Side-chain recognition between a minibinder and a flavodoxin-like domain-containing protein

The starting design was a helical minibinder of 87 residues, set against a flavodoxin-like domain-containing protein. Nothing was tested at the bench: all structures and effects on binding were computed.

Target sequence: MKVLVAYYSRTGNTRRVAEAIAKSLEAEVEDIRDYENRLGVIGFLRSGYEALRRRPAAIQPVKKNPEEYDVVVIGSPVWAGSLSSPVRAYLTMHGHKIKEVALFTTYGISEGRIFRQMEELLPKKPIAEISIREGEIRSGEYLKKIEKFIGVLKRLGKRILHDNSGAT

Starting binder sequence: SNDETIAEARALFDEKLADVADDAEDTRDYAWALREFLLMFRAMRRRERPGTRAERLLRRAERATREALRRTRRQLRIVERRDGRAN

In silico complex, binder last:
């Protein structure tokens, strides 16, 4: 099973989760990058306003082609109850190319509408979804929480391998 | 500067409130977003050493966001009362 973890991270929280998932699945990573300075008071406010308006960001060209992977894991922070603008751009441009998709989010207050918004940009239902509070990342509790999510993906990989090995 | 940053933040708050003011659902969503910003700035401030320039900026951002939230909640009540009379 060939897996890609594609994520956007402003402050490092989403990256920490993405790296833990990628390590466990021996996955490749796509660090989704845009062009905006999103740090500081104005950066946070502008980013939240963009997300609330469902506006995609301009993102840098991807380095990994999602069509080449059996499963793509998409990671996004929640901004103003919504999907982050860089991940919205990625899914708008590339979501239709994804064979199987799993979703994770990181949030401060609540996951808001982010899963619904991501699903609207995807041609099929995700095989797994998980949301992780920022406090759980800080404490390390997220590592136990993602075990079930990773387990679902590993079972799919074993099923794919088993089916292929049984073929003539 | 910090003064310029806070002035820009207030301008963004005003612009967005004007954009949503006539729709109850949009105003409610904006009030929710402002509460997220308030709590986020508070968390960021608590991670700063007291008395630093960054801590003072975040304290001011909290205050400006709280003011915007109060204004937005007032607007929400106005729109909801208007919509209730139409029902």
């Amino acid at each position: 099973m060939k897996v890609l973890v594609a994520y956007y991270s402003r402050t490092g929280n989403t990256r920490r989760v993405a790296e833990a998932i990628a390590k466990s699945l021996e996955a490749e990573v796509e660090d989704i990058r845009d062009y905006e300075n999103r740090l500081g008071v104005i950066g946070f406010l502008r980013s939240g306003y963009e997300a609330l308006r469902r506006r995609p960001a301009a993102i840098q060209p991807v380095k990994k082609n999602p069509e080449e992977y059996d499963v793509v894991v998409i990671g996004s922070p929640v901004w103003a109850g919504s999907l982050s603008s860089p991940v919205r751009a990625y899914l708008t441009m590339h979501g239709h190319k994804i064979k199987e998709v799993a979703l994770f989010t990181t949030y401060g207050i609540s996951e808001g509408r982010i899963f619904r918004q991501m699903e609207e940009l995807l041609p099929k239902k995700p095989i797994a979804e998980i949301s992780i509070r920022e406090g759980e990342i800080r404490s390390g509790e997220y590592l136990k929480k993602i075990e079930k999510f990773i387990g679902v993906l590993k079972r799919l990989g074993k099923r794919i391998l088993h089916d292929n090995s049984g073929a003539t | 500067s910090n003064d310029e940053t806070i002035a820009e933040a207030r301008a963004l708050f005003d612009e967005k409130l004007a954009d949503v003011a006539d729709d109850a659902e949009d105003t409610r969503d904006y009030a929710w977003a402002l509460r997220e910003f308030l709590l986020m700035f508070r968390a960021m401030r608590r991670r700063e050493r007291p008395g630093t320039r960054a801590e003072r900026l975040l304290r001011r951002a909290e205050r400006a966001t709280r003011e915007a939230l109060r204004r937005t909640r007032r607007q929400l009540r106005i729109v909801e009362r208007r919509d209730g009379r139409a029902n």

The binder's first helix lay along a helical stretch of the target, covering V41, I42, L45, Y49 and L52 and forming salt bridges to R46 and R53. Its second helix touched target F44, L45 and G48 and extended over the loops bearing A80, G81, I109 and R113. The third helix met target V41.

1. Predicted binding improved greatly after M40S. The methionine, on the binder's second helix, had rested against target F44, and serine kept that contact. Nearby, binder F37 gained contact with target F44 and A80, while binder E36 exchanged its hold on target A80 for a hydrogen bond to S110. The smaller side chain probably relieved crowding and let the helix settle. This variant became the incumbent.

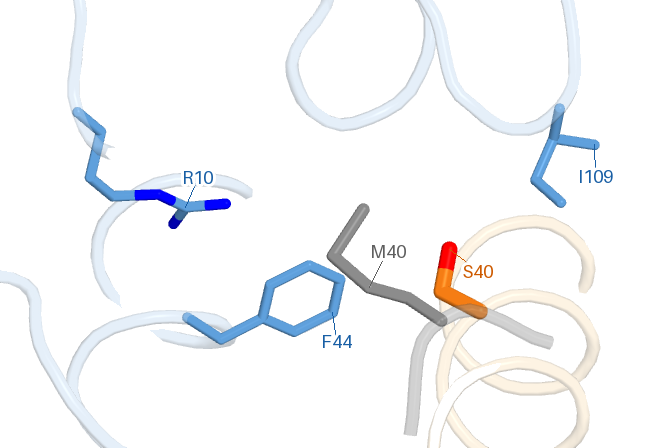
M40S is shown with target R10, F44 and I109, the old side chain in gray, the new in orange and the target residues in blue. Only one of the repeated predictions is pictured each time, with dashes for its possible hydrogen bonds; the text goes by what most predictions agree on, which may be fewer bonds.

2. Carrying E36L, the modelled complex appeared more stable than the incumbent. Leucine gave up the hydrogen bond to target S110, stayed against I109 and added A80. Binder W32 gained contact with target L52 and R113, although binder Y30 lost its contact with L52. A nonpolar side chain plausibly suited this patch better than a carboxylate, which is costly to shield from water. The edit was carried forward.

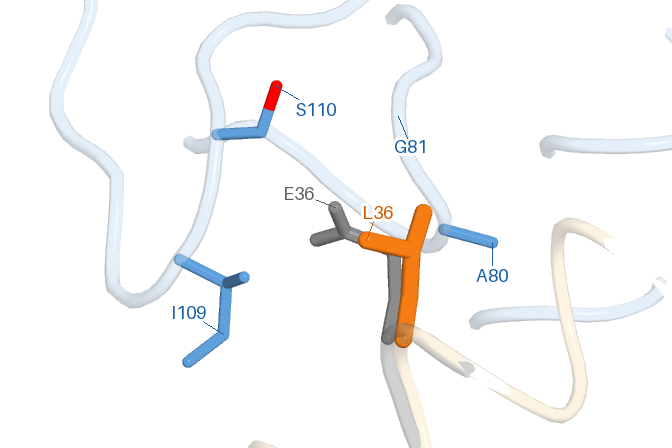
E36L is shown with target A80, G81, I109 and S110.

3. The combined effect of L12G, W32F and R47Y on predicted binding was strongly negative. In the incumbent, binder L12 had lain against target L45 and R46, binder W32 against target L52, G81, G112 and R113, and binder R47 beside target R138. The variant could not be placed reliably on the target. Loss of nonpolar bulk at positions 12 and 32 was a likely cause, but no single edit could be blamed.

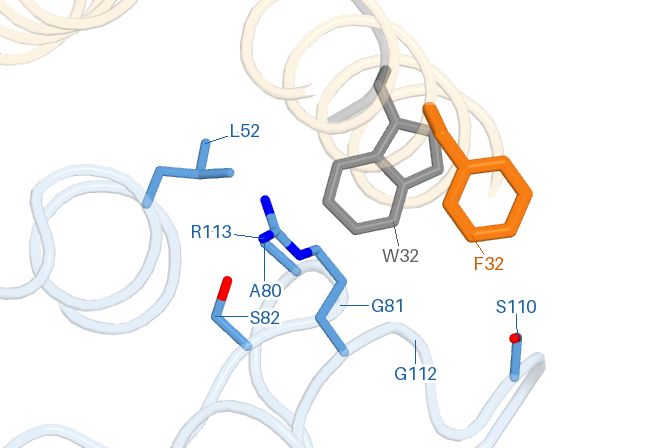
W32F is shown with target L52, G81, G112, R113 and neighbouring residues.

4. Relative to the incumbent, L12W, S40L and R47Y made the design a far poorer predicted binder. No dependable bound arrangement emerged. Tryptophan may have been too large beside target L45 and R46, and leucine may have restored crowding at target F44. Tyrosine removed a positive charge near target R138, but its own effect could not be separated from the others.

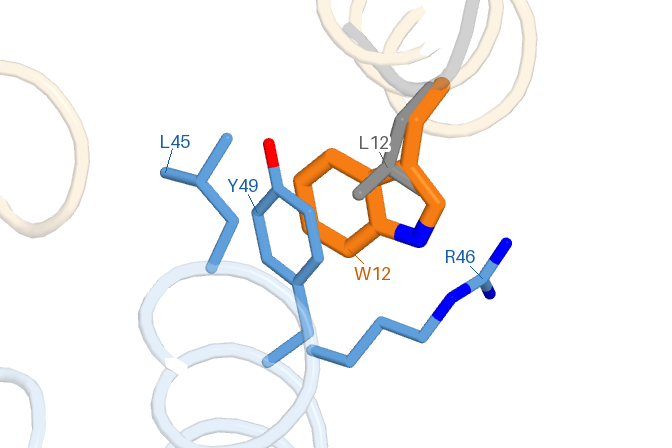
L12W is shown near target L45, R46 and Y49, with the variant laid onto the earlier design's pose.

5. Introduced together, D29N, R47E and L57V were a major setback for computed binding. They removed the charge that had paired with target R113, reversed the charge facing target R138 and shortened a side chain touching target V41. Glutamate might have been expected to attract R138, yet the binder's position became uncertain, and any such benefit remained hidden.

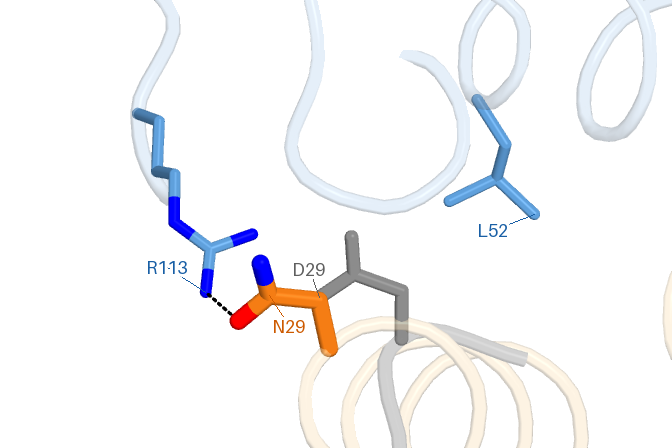
D29N is shown with target L52 and R113.

6. The F37L edit hurt predicted binding severely. From the middle of the second helix, the phenylalanine had touched target F44, L45, G48 and A80, spanning helix and loop. With leucine, no convincing complex was obtained. Hydrophobic character alone seemed insufficient, and the broad ring probably filled the space left open by the target's glycine.

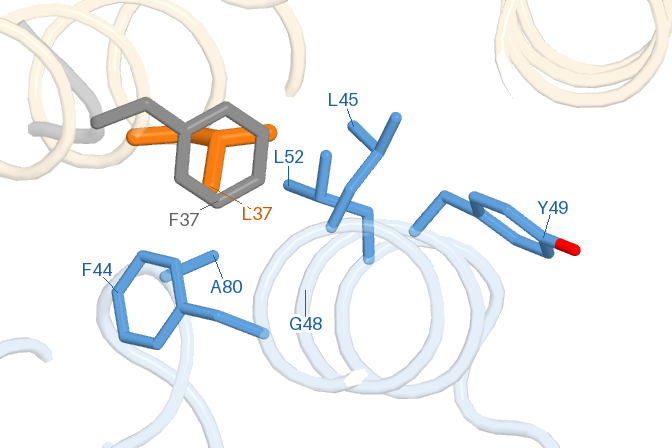
F37L is shown with target F44, L45, G48, Y49, L52 and A80.

7. Modelled binding deteriorated after W32M. Tryptophan had covered target L52, G81, G112 and R113, whereas methionine found no lasting contact. A hydrogen bond appeared between binder D19 and target Y49 but evidently did not compensate. A flat, rigid ring likely fitted against these glycine-bearing loops better than a flexible chain.

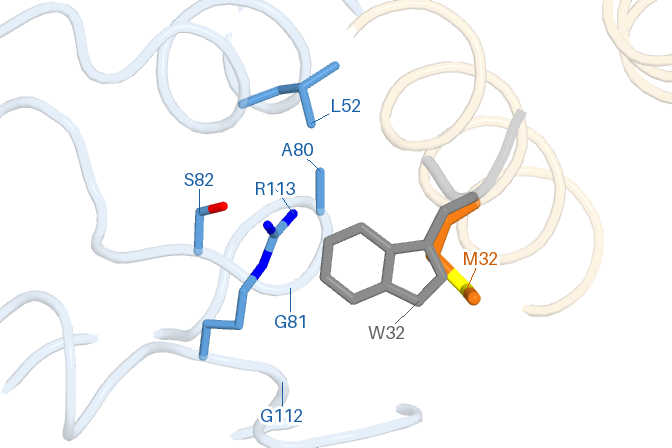
W32M is shown with target L52, A80, G81, S82, G112 and R113.

8. With L12K, the predicted complex appeared far less stable than the incumbent. The first-helix leucine had leaned on target L45 and R46, and the lysine variant had no well-defined placement. The edit presumably both weakened nonpolar packing and brought a positive charge close to the target's arginine.

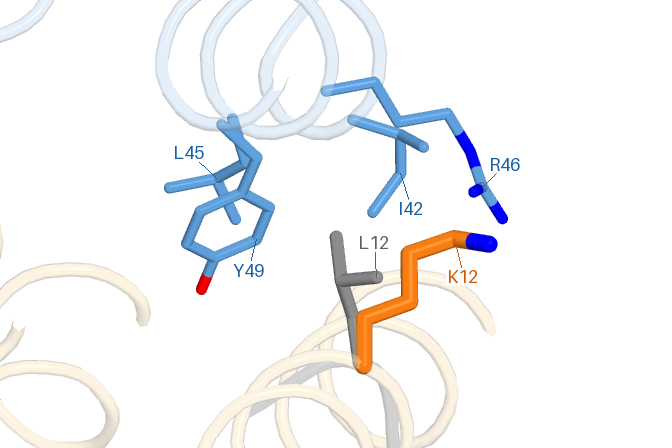
L12K is shown near target I42, L45, R46 and Y49, with the variant superimposed on the earlier design's pose.

9. The computed effect of A9G on binding was negative. Alanine had only grazed target I42 and L45, and glycine grazed Y49 instead as the binder shifted. Binder T5 moved from target V41 and I42 to L45, binder E8 left target I42, and binder K16 came near the like charge of target R54. Glycine may have loosened the first helix, or the lost methyl group may have helped to seat it.

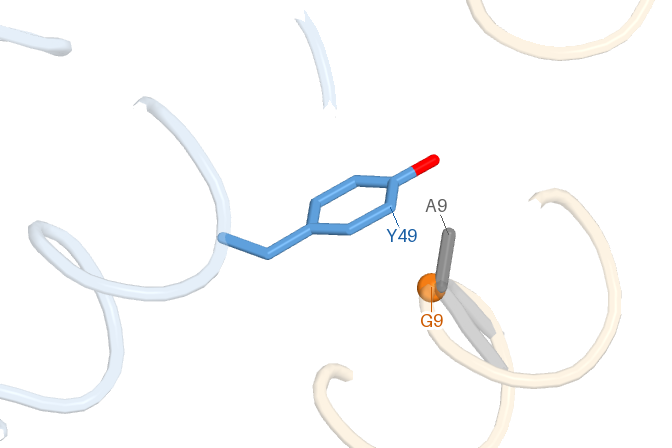
A9G is shown near target Y49, with the old binder laid onto the new pose.

10. Compared with the incumbent, K16W, L38A and A61S made the design a better predicted binder. Lysine had touched target Y49 while lying near the positive charge of R55. Tryptophan removed that repulsion and spread over target L45, R46 and Y49. Binder L12 moved from target L45 to I42, and binder D19 formed a hydrogen bond to target Y49. Before and after, position 38 had no persistent target contact and position 61 only brushed target V41. The contacts thus changed most around position 16, although no variant isolated that edit. All three edits passed into the new incumbent.

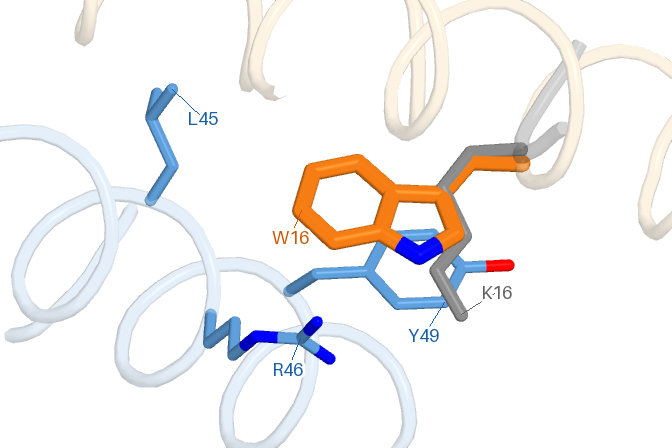
K16W is shown with target L45, R46 and Y49.

11. Introduced into this incumbent, L12D was a severe setback for predicted binding. Leucine had rested on target I42 and R46, and with aspartate no reliable binding mode was found. Although an acid could in principle pair with the arginine, the position appeared to need nonpolar packing, in keeping with the lysine result. Aspartate is also a poor helix former.

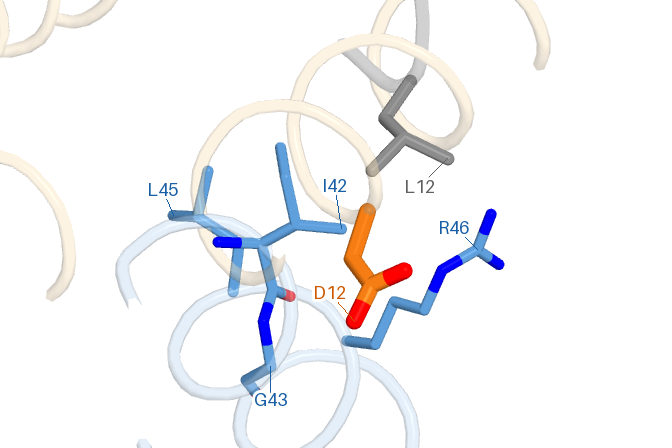
L12D is shown near target I42, G43, L45 and R46, with the variant overlaid on the earlier design's pose.

12. The A9L edit was about neutral for modelled binding. Leucine made firm contact with target L45, which alanine had only skimmed, but binder T5 lost contact with target V41. Gain and loss may have cancelled, and alanine was retained.

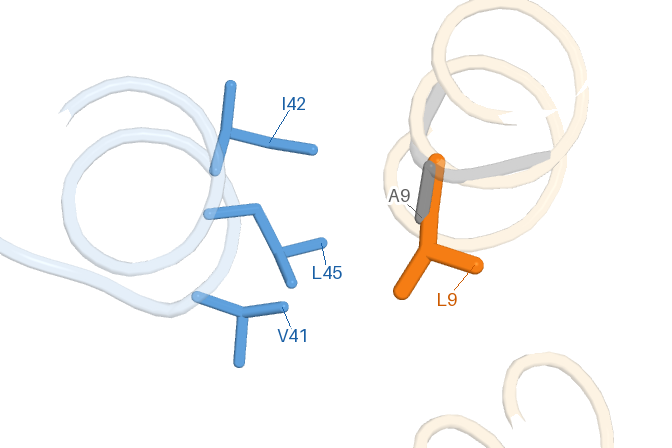
A9L is shown with target V41, I42 and L45.

13. Predicted binding remained comparable after A9I. Isoleucine likewise reached target L45 while binder T5 parted from target V41, and binder D29 additionally touched target L52. Position 9 seemed to accept larger aliphatic groups without profiting from them, and the incumbent stood.

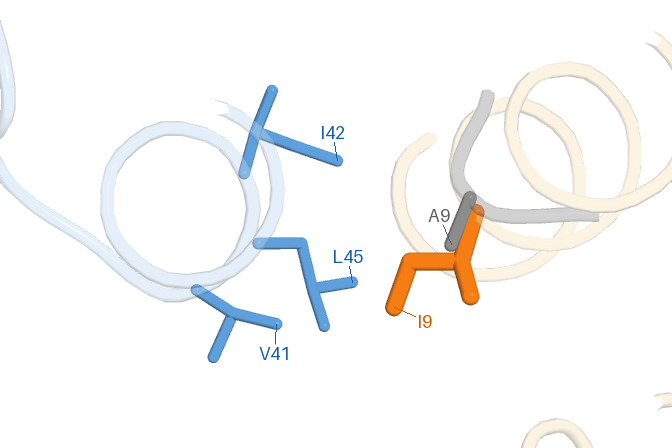
A9I is shown with target V41, I42 and L45.

14. Carrying W16M, the computed complex appeared about as stable as the incumbent. Methionine kept target L45 and Y49, lost R46 and added a backbone hydrogen bond with Y49. Binder L12 returned from target I42 to L45, and binder D19 and V20 closed against target Y49. These adjustments suggested that a sizeable nonpolar side chain could serve here without being aromatic. Tryptophan was kept.

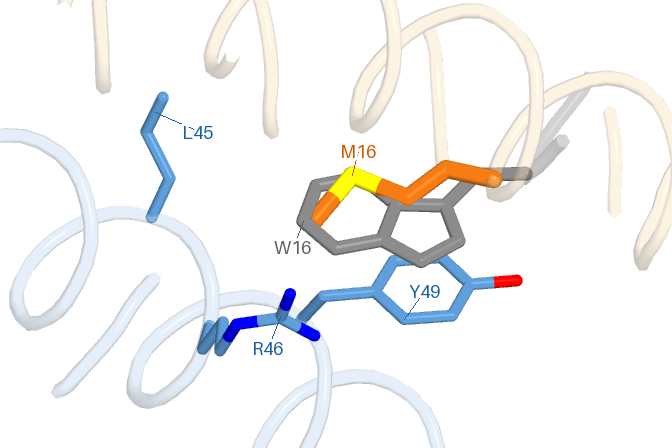
W16M is shown with target L45, R46 and Y49.

15. The predicted effect of A33M on binding was roughly neutral. The second-helix alanine had touched target L52, and methionine extended to Y49 and A80 as well. Binder F37, however, lost its contact with target A80, so the longer chain may partly have taken over surface that was already covered. The edit was not adopted.

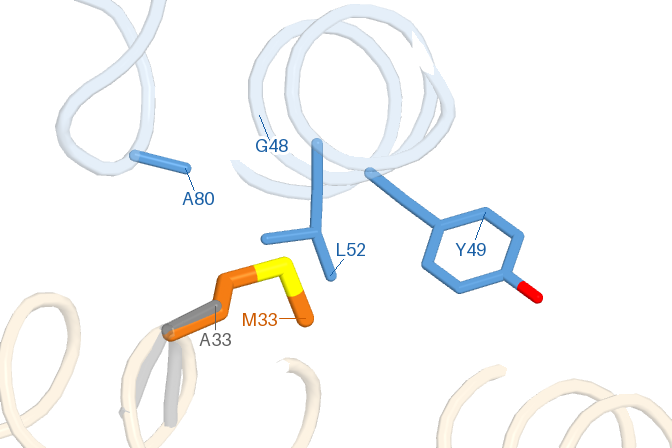
A33M is shown with target G48, Y49, L52 and A80.

16. Relative to the incumbent, M44L made the design a much poorer binder in the prediction. The second-helix methionine had lain against target F44, whereas leucine met target V41 instead. The longer, unbranched chain probably reached the aromatic ring in a way that leucine could not, despite their similar size.

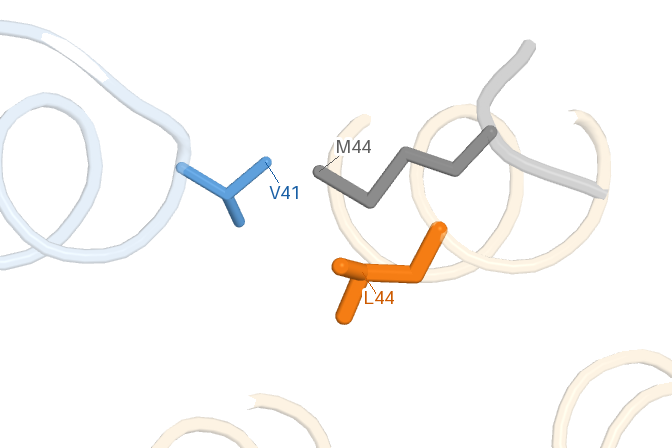
M44L is shown near target V41, with the old binder superimposed on the new pose.

17. Placed in the third helix, L58P was a large setback for computed binding. Leucine had made only glancing contact with target V41, proline made none that persisted, and binder R47 ceased to lean on target R138. These small changes hardly explained the outcome. More likely, proline, which lacks a backbone amide hydrogen, disrupted the helix and its support for the binding face.

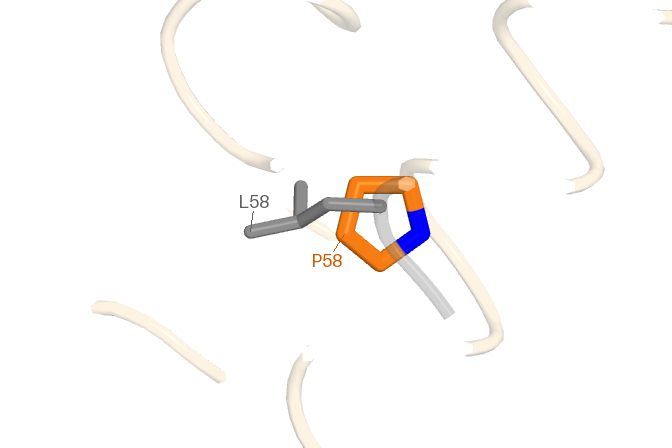
L58P is shown with the old binder laid onto the new pose and no target residue near enough to draw.

The best design overall was variant 10, which carried M40S, E36L, K16W, L38A and A61S. It was predicted to bind far better than the starting design, and its interface was modelled with confidence.

Final binder sequence: SNDETIAEARALFDEWLADVADDAEDTRDYAWALRLFALSFRAMRRRERPGTRAERLLRRSERATREALRRTRRQLRIVERRDGRAN

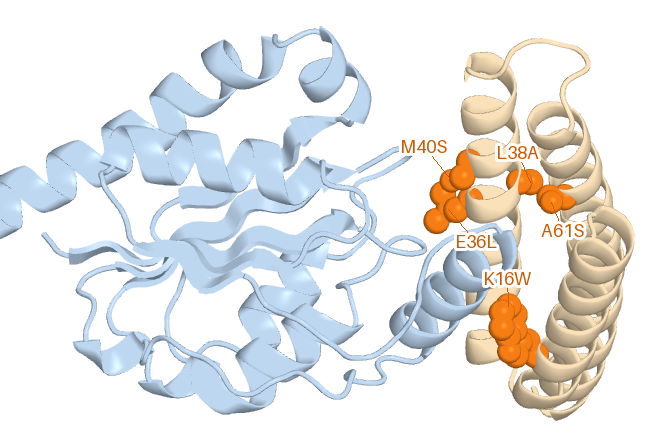
The whole final complex is shown with the target in pale blue, the binder in pale orange and the side chains that differ from the start as orange spheres.

The predictions favoured a broad nonpolar face covering the target helix from V41 to L52 and the adjacent loops. On the binder's second helix, this meant tryptophan at 32 against target G81, G112 and R113, leucine at 36 against target A80 and I109, and phenylalanine at 37 over target G48. Target F44 was best served by a small serine at binder position 40 and a flexible methionine at 44. On the first helix, the favoured design had leucine at 12 and tryptophan or methionine at 16, facing target I42, L45, R46 and Y49. Binder E8, D19, D26 and D29 paired with target arginines around this face, though none was varied alone.

Extra bulk at binder positions 9 and 33 was tolerated but brought no predicted gain. The predictions argued against either charge at 12, aliphatic replacements for the rings at 32 and 37, methionine at 40 and leucine at 44. They also disfavoured glycine at 9 and proline at 58, helical positions that mattered even though they scarcely touched the target.